The binder, a nanobody, covers a surface of the clostridial ribosomal silencing factor RsfS made up of a β-sheet face, neighbouring loops and a helical stretch near the C-terminus. Aromatic and aliphatic side chains lie alongside charged ones across this surface.

Target sequence: METNNENKNILSEPELRFREELKNCVKRIVDAADAKRANDIVAVHVGDKTIITDWFVFMSGTSPIHVKALSDEIEDCAAEMGLPMRRREGYSEGRWIVLDFAGILVHIFHPEEREYYNVERLWMDATTEIIRPEK

Starting binder sequence: QVQLVESGGGLVQAGGSLRLSCAASGFTVRGILINWFRRAPGKEREFVAAIYGPFDLTFYTDSVQGRFTISRDHAKNTVSLQMNSLRPEDTAVYYCAADLSLDGAYYDYWGQGTRVTVSA

Backbone model:
């Protein structure tokens, strides 16, 4: 259920800090993926429109080995932040890995899967903020 | 033509169970996002449950967590919602919805709904 504009404009101090802390976690995940040479990294905020997650992070690796390495790096990054992982799927095949960090869903694709499924298009209308790696 | 048809609604006493089904024709319910929404009398439609991605990740609104289970049957081309421990506040018309991107366009499909009434 969507909140009305008054509720969105009147967030408590703990809610505002949580939103900023979660966004900072997303930025660190994006930076970690970029340092490991992931391609086409984008994070989108959708939490105002759905309860599925607050943020999606999308990226591609170049091979199953690279996709797994990205997953490992992001898991390590999240552990350093104290961000617990609820679920991990698709690791063994290394073609589409999903990491669920409660409020952040990370999708790590082989490029063929990313293009074929086009999951990002599903969430375009719900997006209220975008984060990409810096130049 | 693409269609979604819900079934399995009815009248049940509080504490009872129902199983809803959503059958698809004109497309396969694999892979992306299938949702259940509900609309109670005089209220806006609200999210109930979703099944997402090729690994069937499930999501639930807080009020149904632990009581409802969404699942998918690829052989029957259906998505189901098992509703246990029903409460009067679960009374609503339940809709399934699907997002498809197979033709290069994003769009939603909705069924006509199935009514669930939970008596005290």
């Amino acid at each position: 259920m969507e909140t009305n504009n008054e509720n969105k404009n009147i967030l408590s101090e703990p809610e505002l800090r949580f939103r900023e802390e979660l966004k900072n976690c997303v930025k660190r995940i994006v930076d970690a993926a970029d340092a490991k040479r992931a391609n086409d990294i984008v994070a989108v905020h959708v939490g105002d429109k759905t309860i599925i997650t607050d943020w999606f992070v999308f990226m591609s690796g170049t091979s199953p080995i690279h996709v797994k390495a990205l997953s490992d790096e992001i898991e390590d990054c999240a552990a350093e932040m104290g961000l617990p992982m609820r679920r991990r799927e698709g690791y063994s095949e290394g073609r589409w890995i999903v990491l669920d960090f409660a409020g952040i869903l990370v999708h790590i694709f082989h490029p063929e899967e990313r293009e074929y499924y086009n999951v990002e298009r599903l969430w375009m209308d719900a997006t209220t903020e975008i984060i990409r790696p810096e130049k | 033509q693409v269609q979604l048809v819900e079934s399995g609604g009815g009248l049940v006493q509080a504490g009872g169970s129902l199983r809803l089904s959503c059958a698809a024709s004109g497309f396969t319910v694999r892979g992306i996002l299938i949702n259940w929404f509900r609309r109670a009398p005089g209220k806006e439609r609200e999210f109930v449950a979703a099944i997402y991605g090729p690994f069937d990740l499930t999501f639930y609104t807080d009020s149904v967590q632990g009581r409802f289970t969404i699942s998918r049957d690829h052989a029957k081309n259906t998505v189901s919602l098992q509703m246990n421990s029903l409460r009067p506040e679960d009374t609503a018309v339940y809709y399934c919805a699907a997002d498809l991107s197979l033709d290069g366009a994003y769009y939603d499909y909705w069924g006509q709904g199935t009514r669930v009434t939970v008596s005290a």

All structures and binding effects described here are computed, not measured. Numbering is sequential along each chain and follows no antibody scheme. Each trial makes substitutions in the working design, the best binder so far, and is compared with it.

## Trial 1: A50→G

Binder A50, in CDR2, only grazes target I52. Following A50→G, predicted affinity decreases, and alanine stays. The variant has no reliable pose, so contacts cannot explain the loss, although glycine may loosen the start of CDR2.

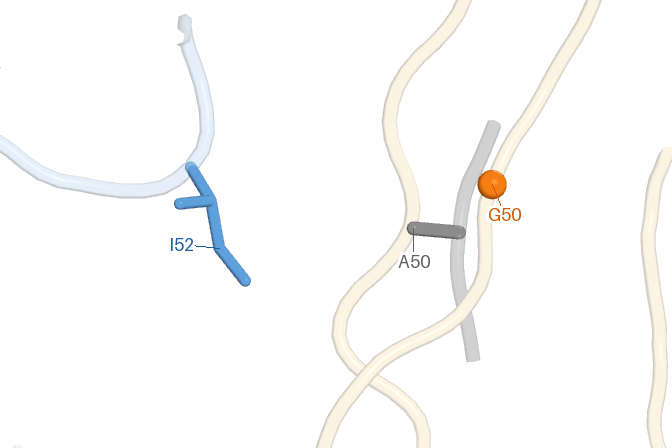
A50→G beside target I52, with the old side chain in gray, the new residue in orange and the target in blue. Throughout, dashed lines are the polar contacts of just the one model drawn; some don't hold up in repeat predictions, and the text doesn't count them.

## Trial 2: T58→R

Binder T58, in CDR2, hydrogen-bonds through its backbone to target R87. With T58→R, predicted affinity holds, and the working design is unchanged. Arginine keeps the same bond, which probably depends little on the side chain.

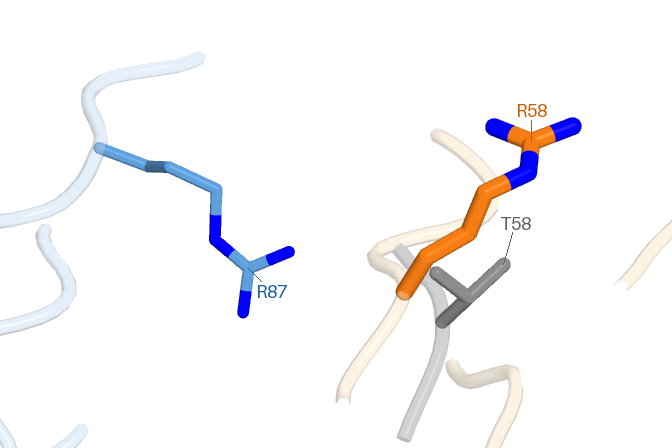
T58→R beside target R87.

## Trial 3: Y52→N

Binder Y52, in CDR2, lies against target F56, H107, V119 and W123 and hydrogen-bonds to H107. Relative to the working design, Y52→N is predicted to bind far more weakly and is dropped. No dependable pose emerges. Asparagine can form hydrogen bonds but is probably too small and polar to fill this largely aromatic site.

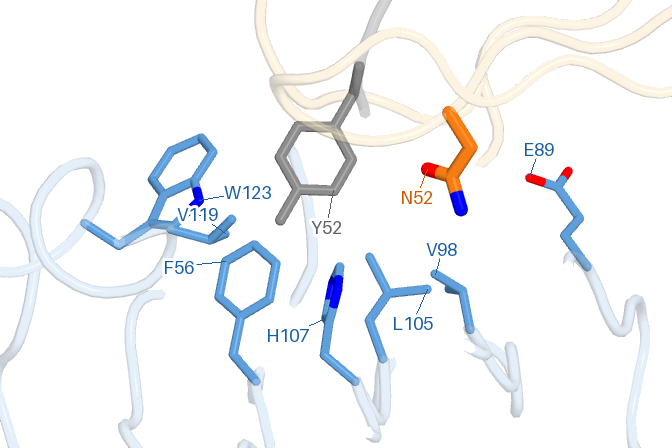
Y52→N among target F56, H107, V119 and W123.

## Trial 4: Y106→F

Binder Y106, in CDR3, rests on target L122. The Y106→F variant is expected to bind more tightly and becomes the working design.

The pose shifts, with F106 touching target L122 and A126, while binder S101 gains contact with target L122 and a hydrogen bond to target D125. Binder Y52 loses target V119, and binder L57 loses target V98. The benefit may come from this reseating of CDR3 on the helix more than from hydroxyl removal itself.

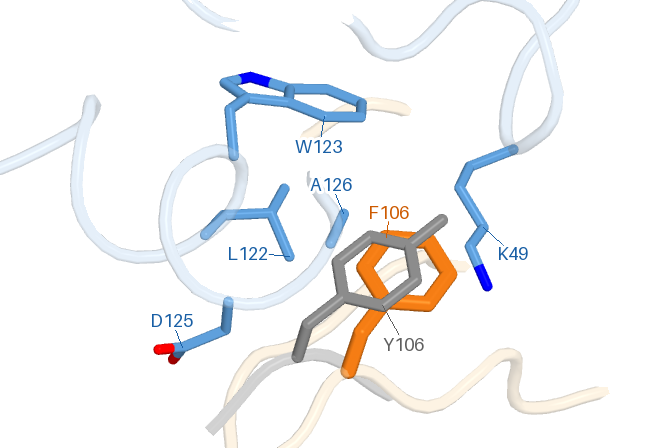
Y106→F near target L122, D125 and A126, with the old binder laid onto the new pose.

## Trial 5: F59→V + S101→D

Binder F59, in CDR2, contacts target I52, while S101, in CDR3, touches target L122 and hydrogen-bonds to target D125. When the pair is modelled, the complex is strongly destabilized, and neither substitution is kept. The pose is uncertain. Valine may fall short of target I52, and aspartate may repel target D125, but the effects cannot be separated.

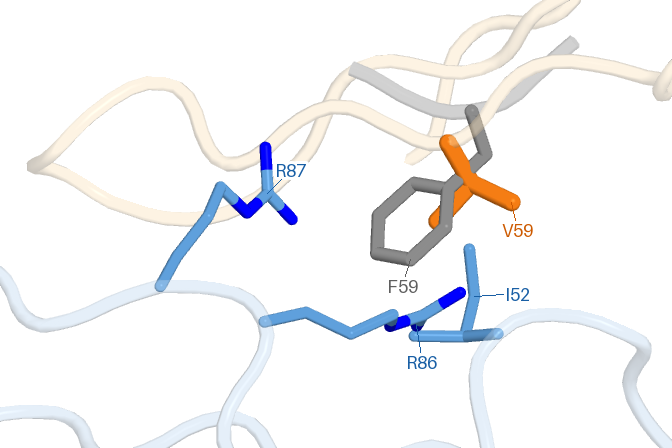
F59→V near target I52, R86 and R87.

## Trial 6: P54→A + F55→Q + F106→L

In CDR2, binder P54 meets target W96, and F55 covers target E89, G90, W96 and V98. Binder F106 touches target L122 and A126. The prediction classes this variant as strongly affinity-reducing, and it is discarded. It cannot be placed reliably. Each substitution removes a ring from the interface, so lost packing is plausible at any of these sites.

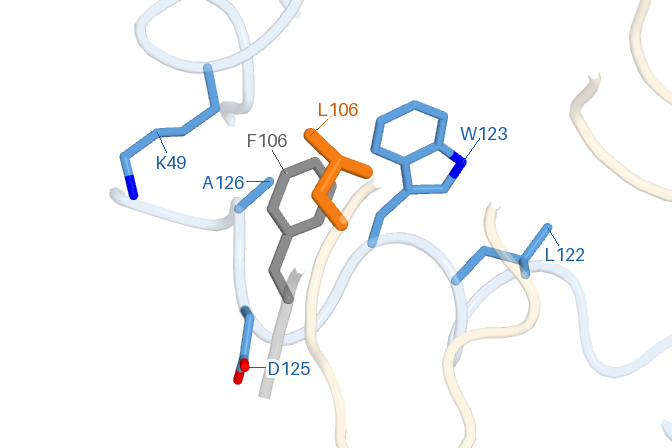
F106→L near target L122, W123 and A126.

## Trial 7: T58→R + F59→W + F106→Y

Binder T58 bonds through its backbone to target R87, F59 touches target I52, and F106 touches target L122 and A126. Following these substitutions, predicted affinity increases, and all three enter the working design.

R58 retains the backbone bond, W59 spans target I52, R87 and L105, and Y106 reaches target K49, L122, D125 and A126. Binder Y52 loses its packing against target W123. Broader aromatic coverage may explain the net gain, though no substitution is isolated here. Tyrosine's return suggests that the preference at position 106 may depend on context.

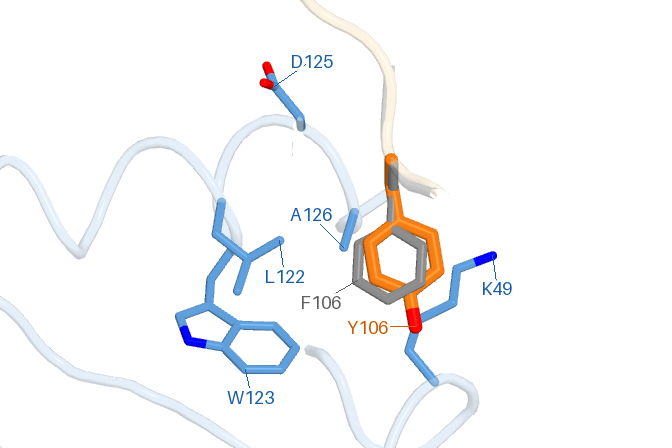
F106→Y near target K49, L122, D125 and A126.

## Trial 8: L33→T

Binder L33, in CDR1, sits against target I52 and W123. As a result of L33→T, computed affinity falls sharply, so leucine stays. Threonine only brushes both residues, and a new contact between binder D99 and target W123 does not compensate. The shorter, more polar side chain probably leaves this hydrophobic patch underfilled.

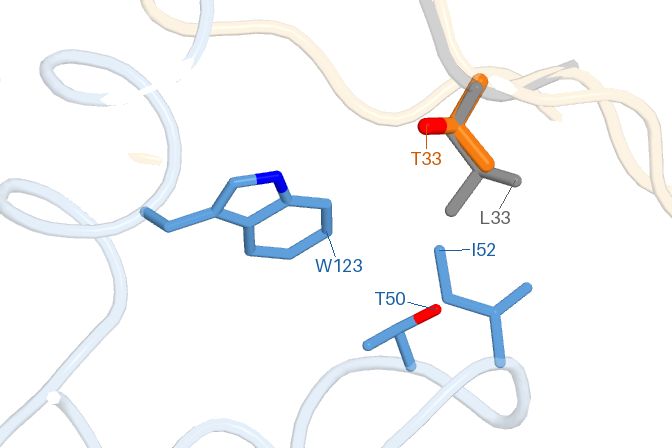
L33→T near target T50, I52 and W123.

## Trial 9: F55→N + W59→Y + L100→M

Binder F55 covers target E89, G90 and V98, and W59 contacts target I52, R87 and L105. Binder L100, in CDR3, skims target L122. Against the working design, predicted binding is far weaker, and the variant is set aside. Its pose is unresolved. Another polar replacement of F55 is a possible cause, but the accompanying substitutions may also matter.

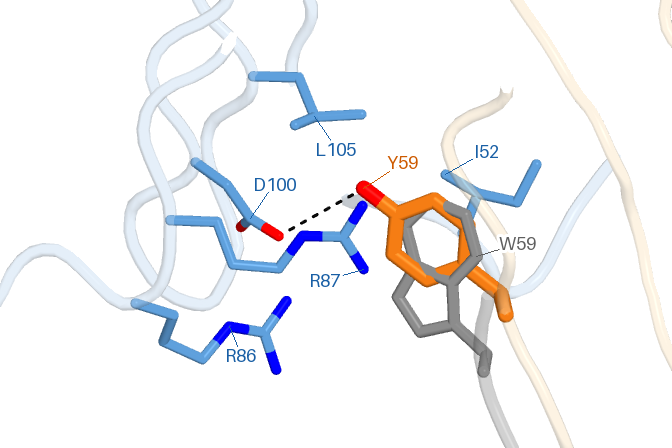
W59→Y near target I52, R87 and L105.

## Trial 10: R30→E + Y107→K + D108→R

Binder R30, in CDR1, and Y107 and D108, in CDR3, make no persistent target contact in the working design. The variant is expected to bind more tightly and is carried forward.

R108 now hydrogen-bonds to the backbone of target K49, while E30 and K107 remain without steady partners. Arginine offers reach and hydrogen-bond donors that aspartate lacks. This may help, but its contribution cannot be separated from the other charge changes.

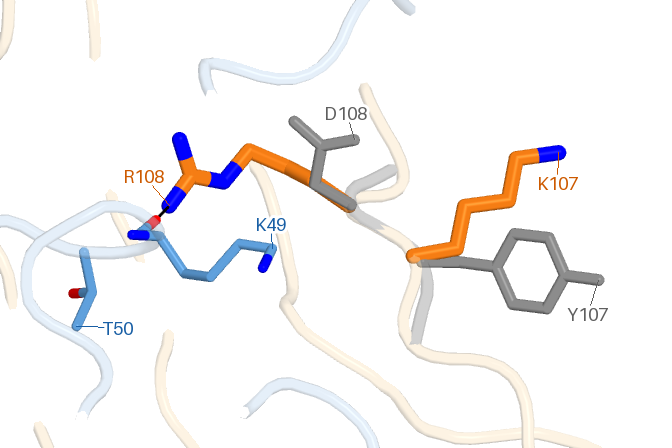
D108→R + Y107→K near target K49 and T50.

## Trial 11: P54→W + W59→F

Binder P54 touches target W96. Binder W59 contacts target I52, R87 and L105 and hydrogen-bonds to the I52 backbone. When both substitutions are modelled, the complex is stabilized, and the variant becomes the working design.

W54 bridges target W96 and Y117. F59 keeps target I52 and R87 but gives up the hydrogen bond and target L105, which binder Y52 now touches. Added aromatic packing may outweigh those losses, although neither substitution is tested alone.

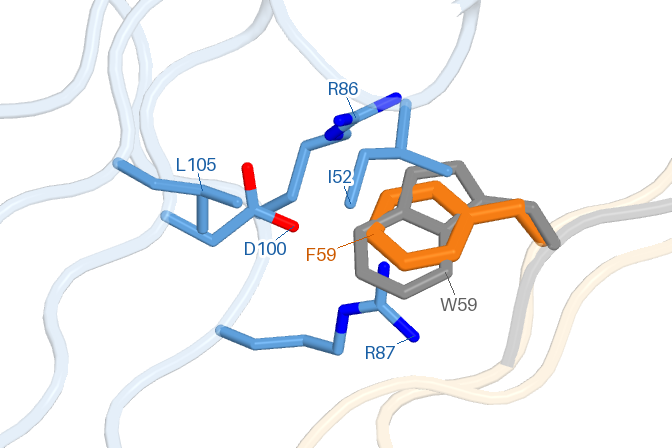
W59→F near target I52, R87 and L105.

## Trial 12: E30→R + W54→P + R58→T

Binder E30 has no steady partner, W54 lies against target W96 and Y117, and R58 bonds through its backbone to target R87. This return to starting residues is predicted to be strongly affinity-reducing and is not adopted.

R30 grazes target Y117, P54 retains only target W96, and T58 preserves the backbone bond. Position 58 makes little difference in trial 2, which points tentatively to lost tryptophan packing, the charge reversal at position 30, or both.

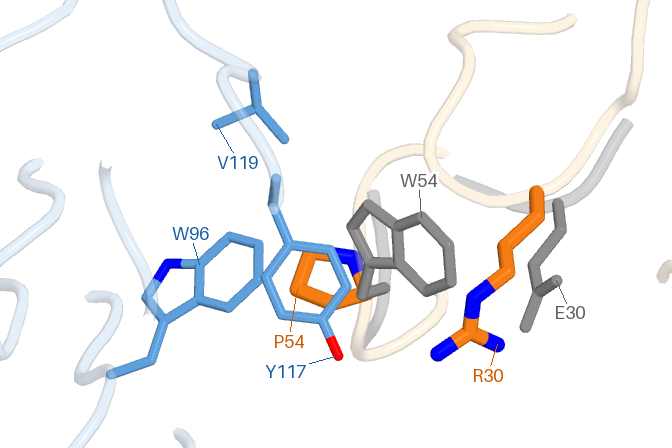
W54→P + E30→R near target W96, Y117 and V119.

## Trial 13: L33→F + D99→E + G104→D

Binder L33 contacts target I52 and W123. In CDR3, D99 lightly touches target K49, T50 and L122, and G104 skims target D125. Following these substitutions, predicted affinity decreases greatly, and the working design stands. No trustworthy pose is found. Phenylalanine may crowd the leucine site, or the new aspartate may repel target D125.

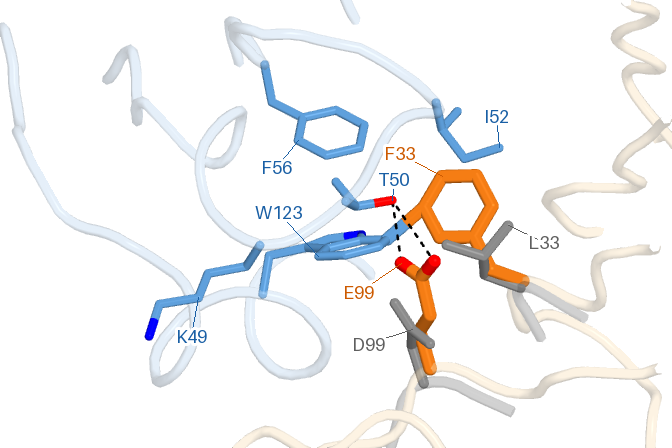
L33→F + D99→E near target K49, T50, I52 and W123.

## Trial 14: Y52→F + F55→R

Binder Y52 nestles among target I52, F56, L105, H107 and W123, hydrogen-bonding to the latter two. Binder F55 covers target E89, G90, W96 and V98. As a result of the pair, computed affinity drops steeply, and neither is retained. The binding geometry is uncertain. Losing the tyrosine hydroxyl, placing a charge on a partly nonpolar patch, or both could be responsible.

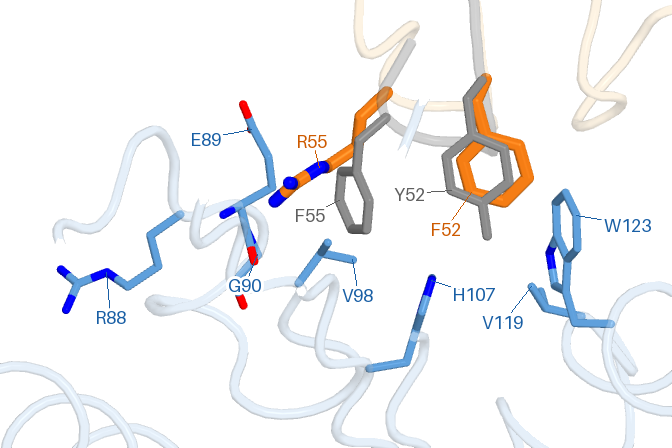
Y52→F + F55→R near target E89, V98, H107 and W123, with the variant laid onto the earlier design's pose.

## Trial 15: L57→W + L100→N + D103→S

Binder L57, in CDR2, leans on target R87. In CDR3, L100 brushes target L122, and D103 has no lasting contact. The variant is expected to bind far less tightly and is discarded. Without a reliable pose the cause remains open, though tryptophan may be too bulky beside the sheet and the other substitutions may reshape CDR3.

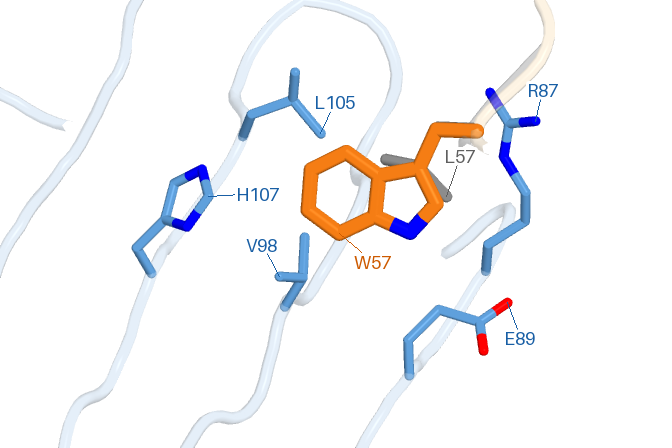
L57→W near target R87, V98 and L105, with the variant laid onto the earlier design's pose.

## Resulting design and interface preferences

The best design is that of trial 11, predicted to bind far more tightly than the start. It carries R30→E + P54→W + T58→R + Y107→K + D108→R.

Final binder sequence: QVQLVESGGGLVQAGGSLRLSCAASGFTVEGILINWFRRAPGKEREFVAAIYGWFDLRFYTDSVQGRFTISRDHAKNTVSLQMNSLRPEDTAVYYCAADLSLDGAYKRYWGQGTRVTVSA

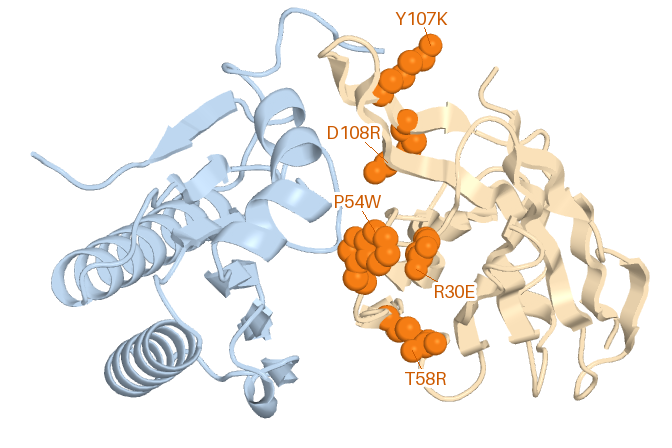
The whole final complex, with the target in pale blue, the binder in pale orange and side chains that differ from the start as orange spheres.

The predictions favor an aromatic CDR2 spread across the target's sheet. Binder Y52 combines packing with hydrogen bonds to target H107 and W123, W54 bridges target W96 and Y117, and F55 covers the patch around target G90 and V98. Position 59 accommodates phenylalanine or tryptophan against target I52. Binder L57 and the backbone of position 58, whether threonine or arginine, hold target R87.

Elsewhere, they favor leucine at binder position 33 against target I52 and W123. Framework F47 covers target I51 but is never varied. In CDR3, the favored arrangement has phenylalanine or tyrosine at 106 on target L122, S101 bonded to target D125, and R108 reaching the backbone of target K49.

The clearest changes to avoid are smaller polar residues at binder positions 33 and 52, and glycine at 50. The predictions also disfavor polar replacements of F55, aliphatic residues at 59 or 106, bulkier residues at 33 or 57, and new acidic groups near target D125, although that evidence comes only from combined substitutions.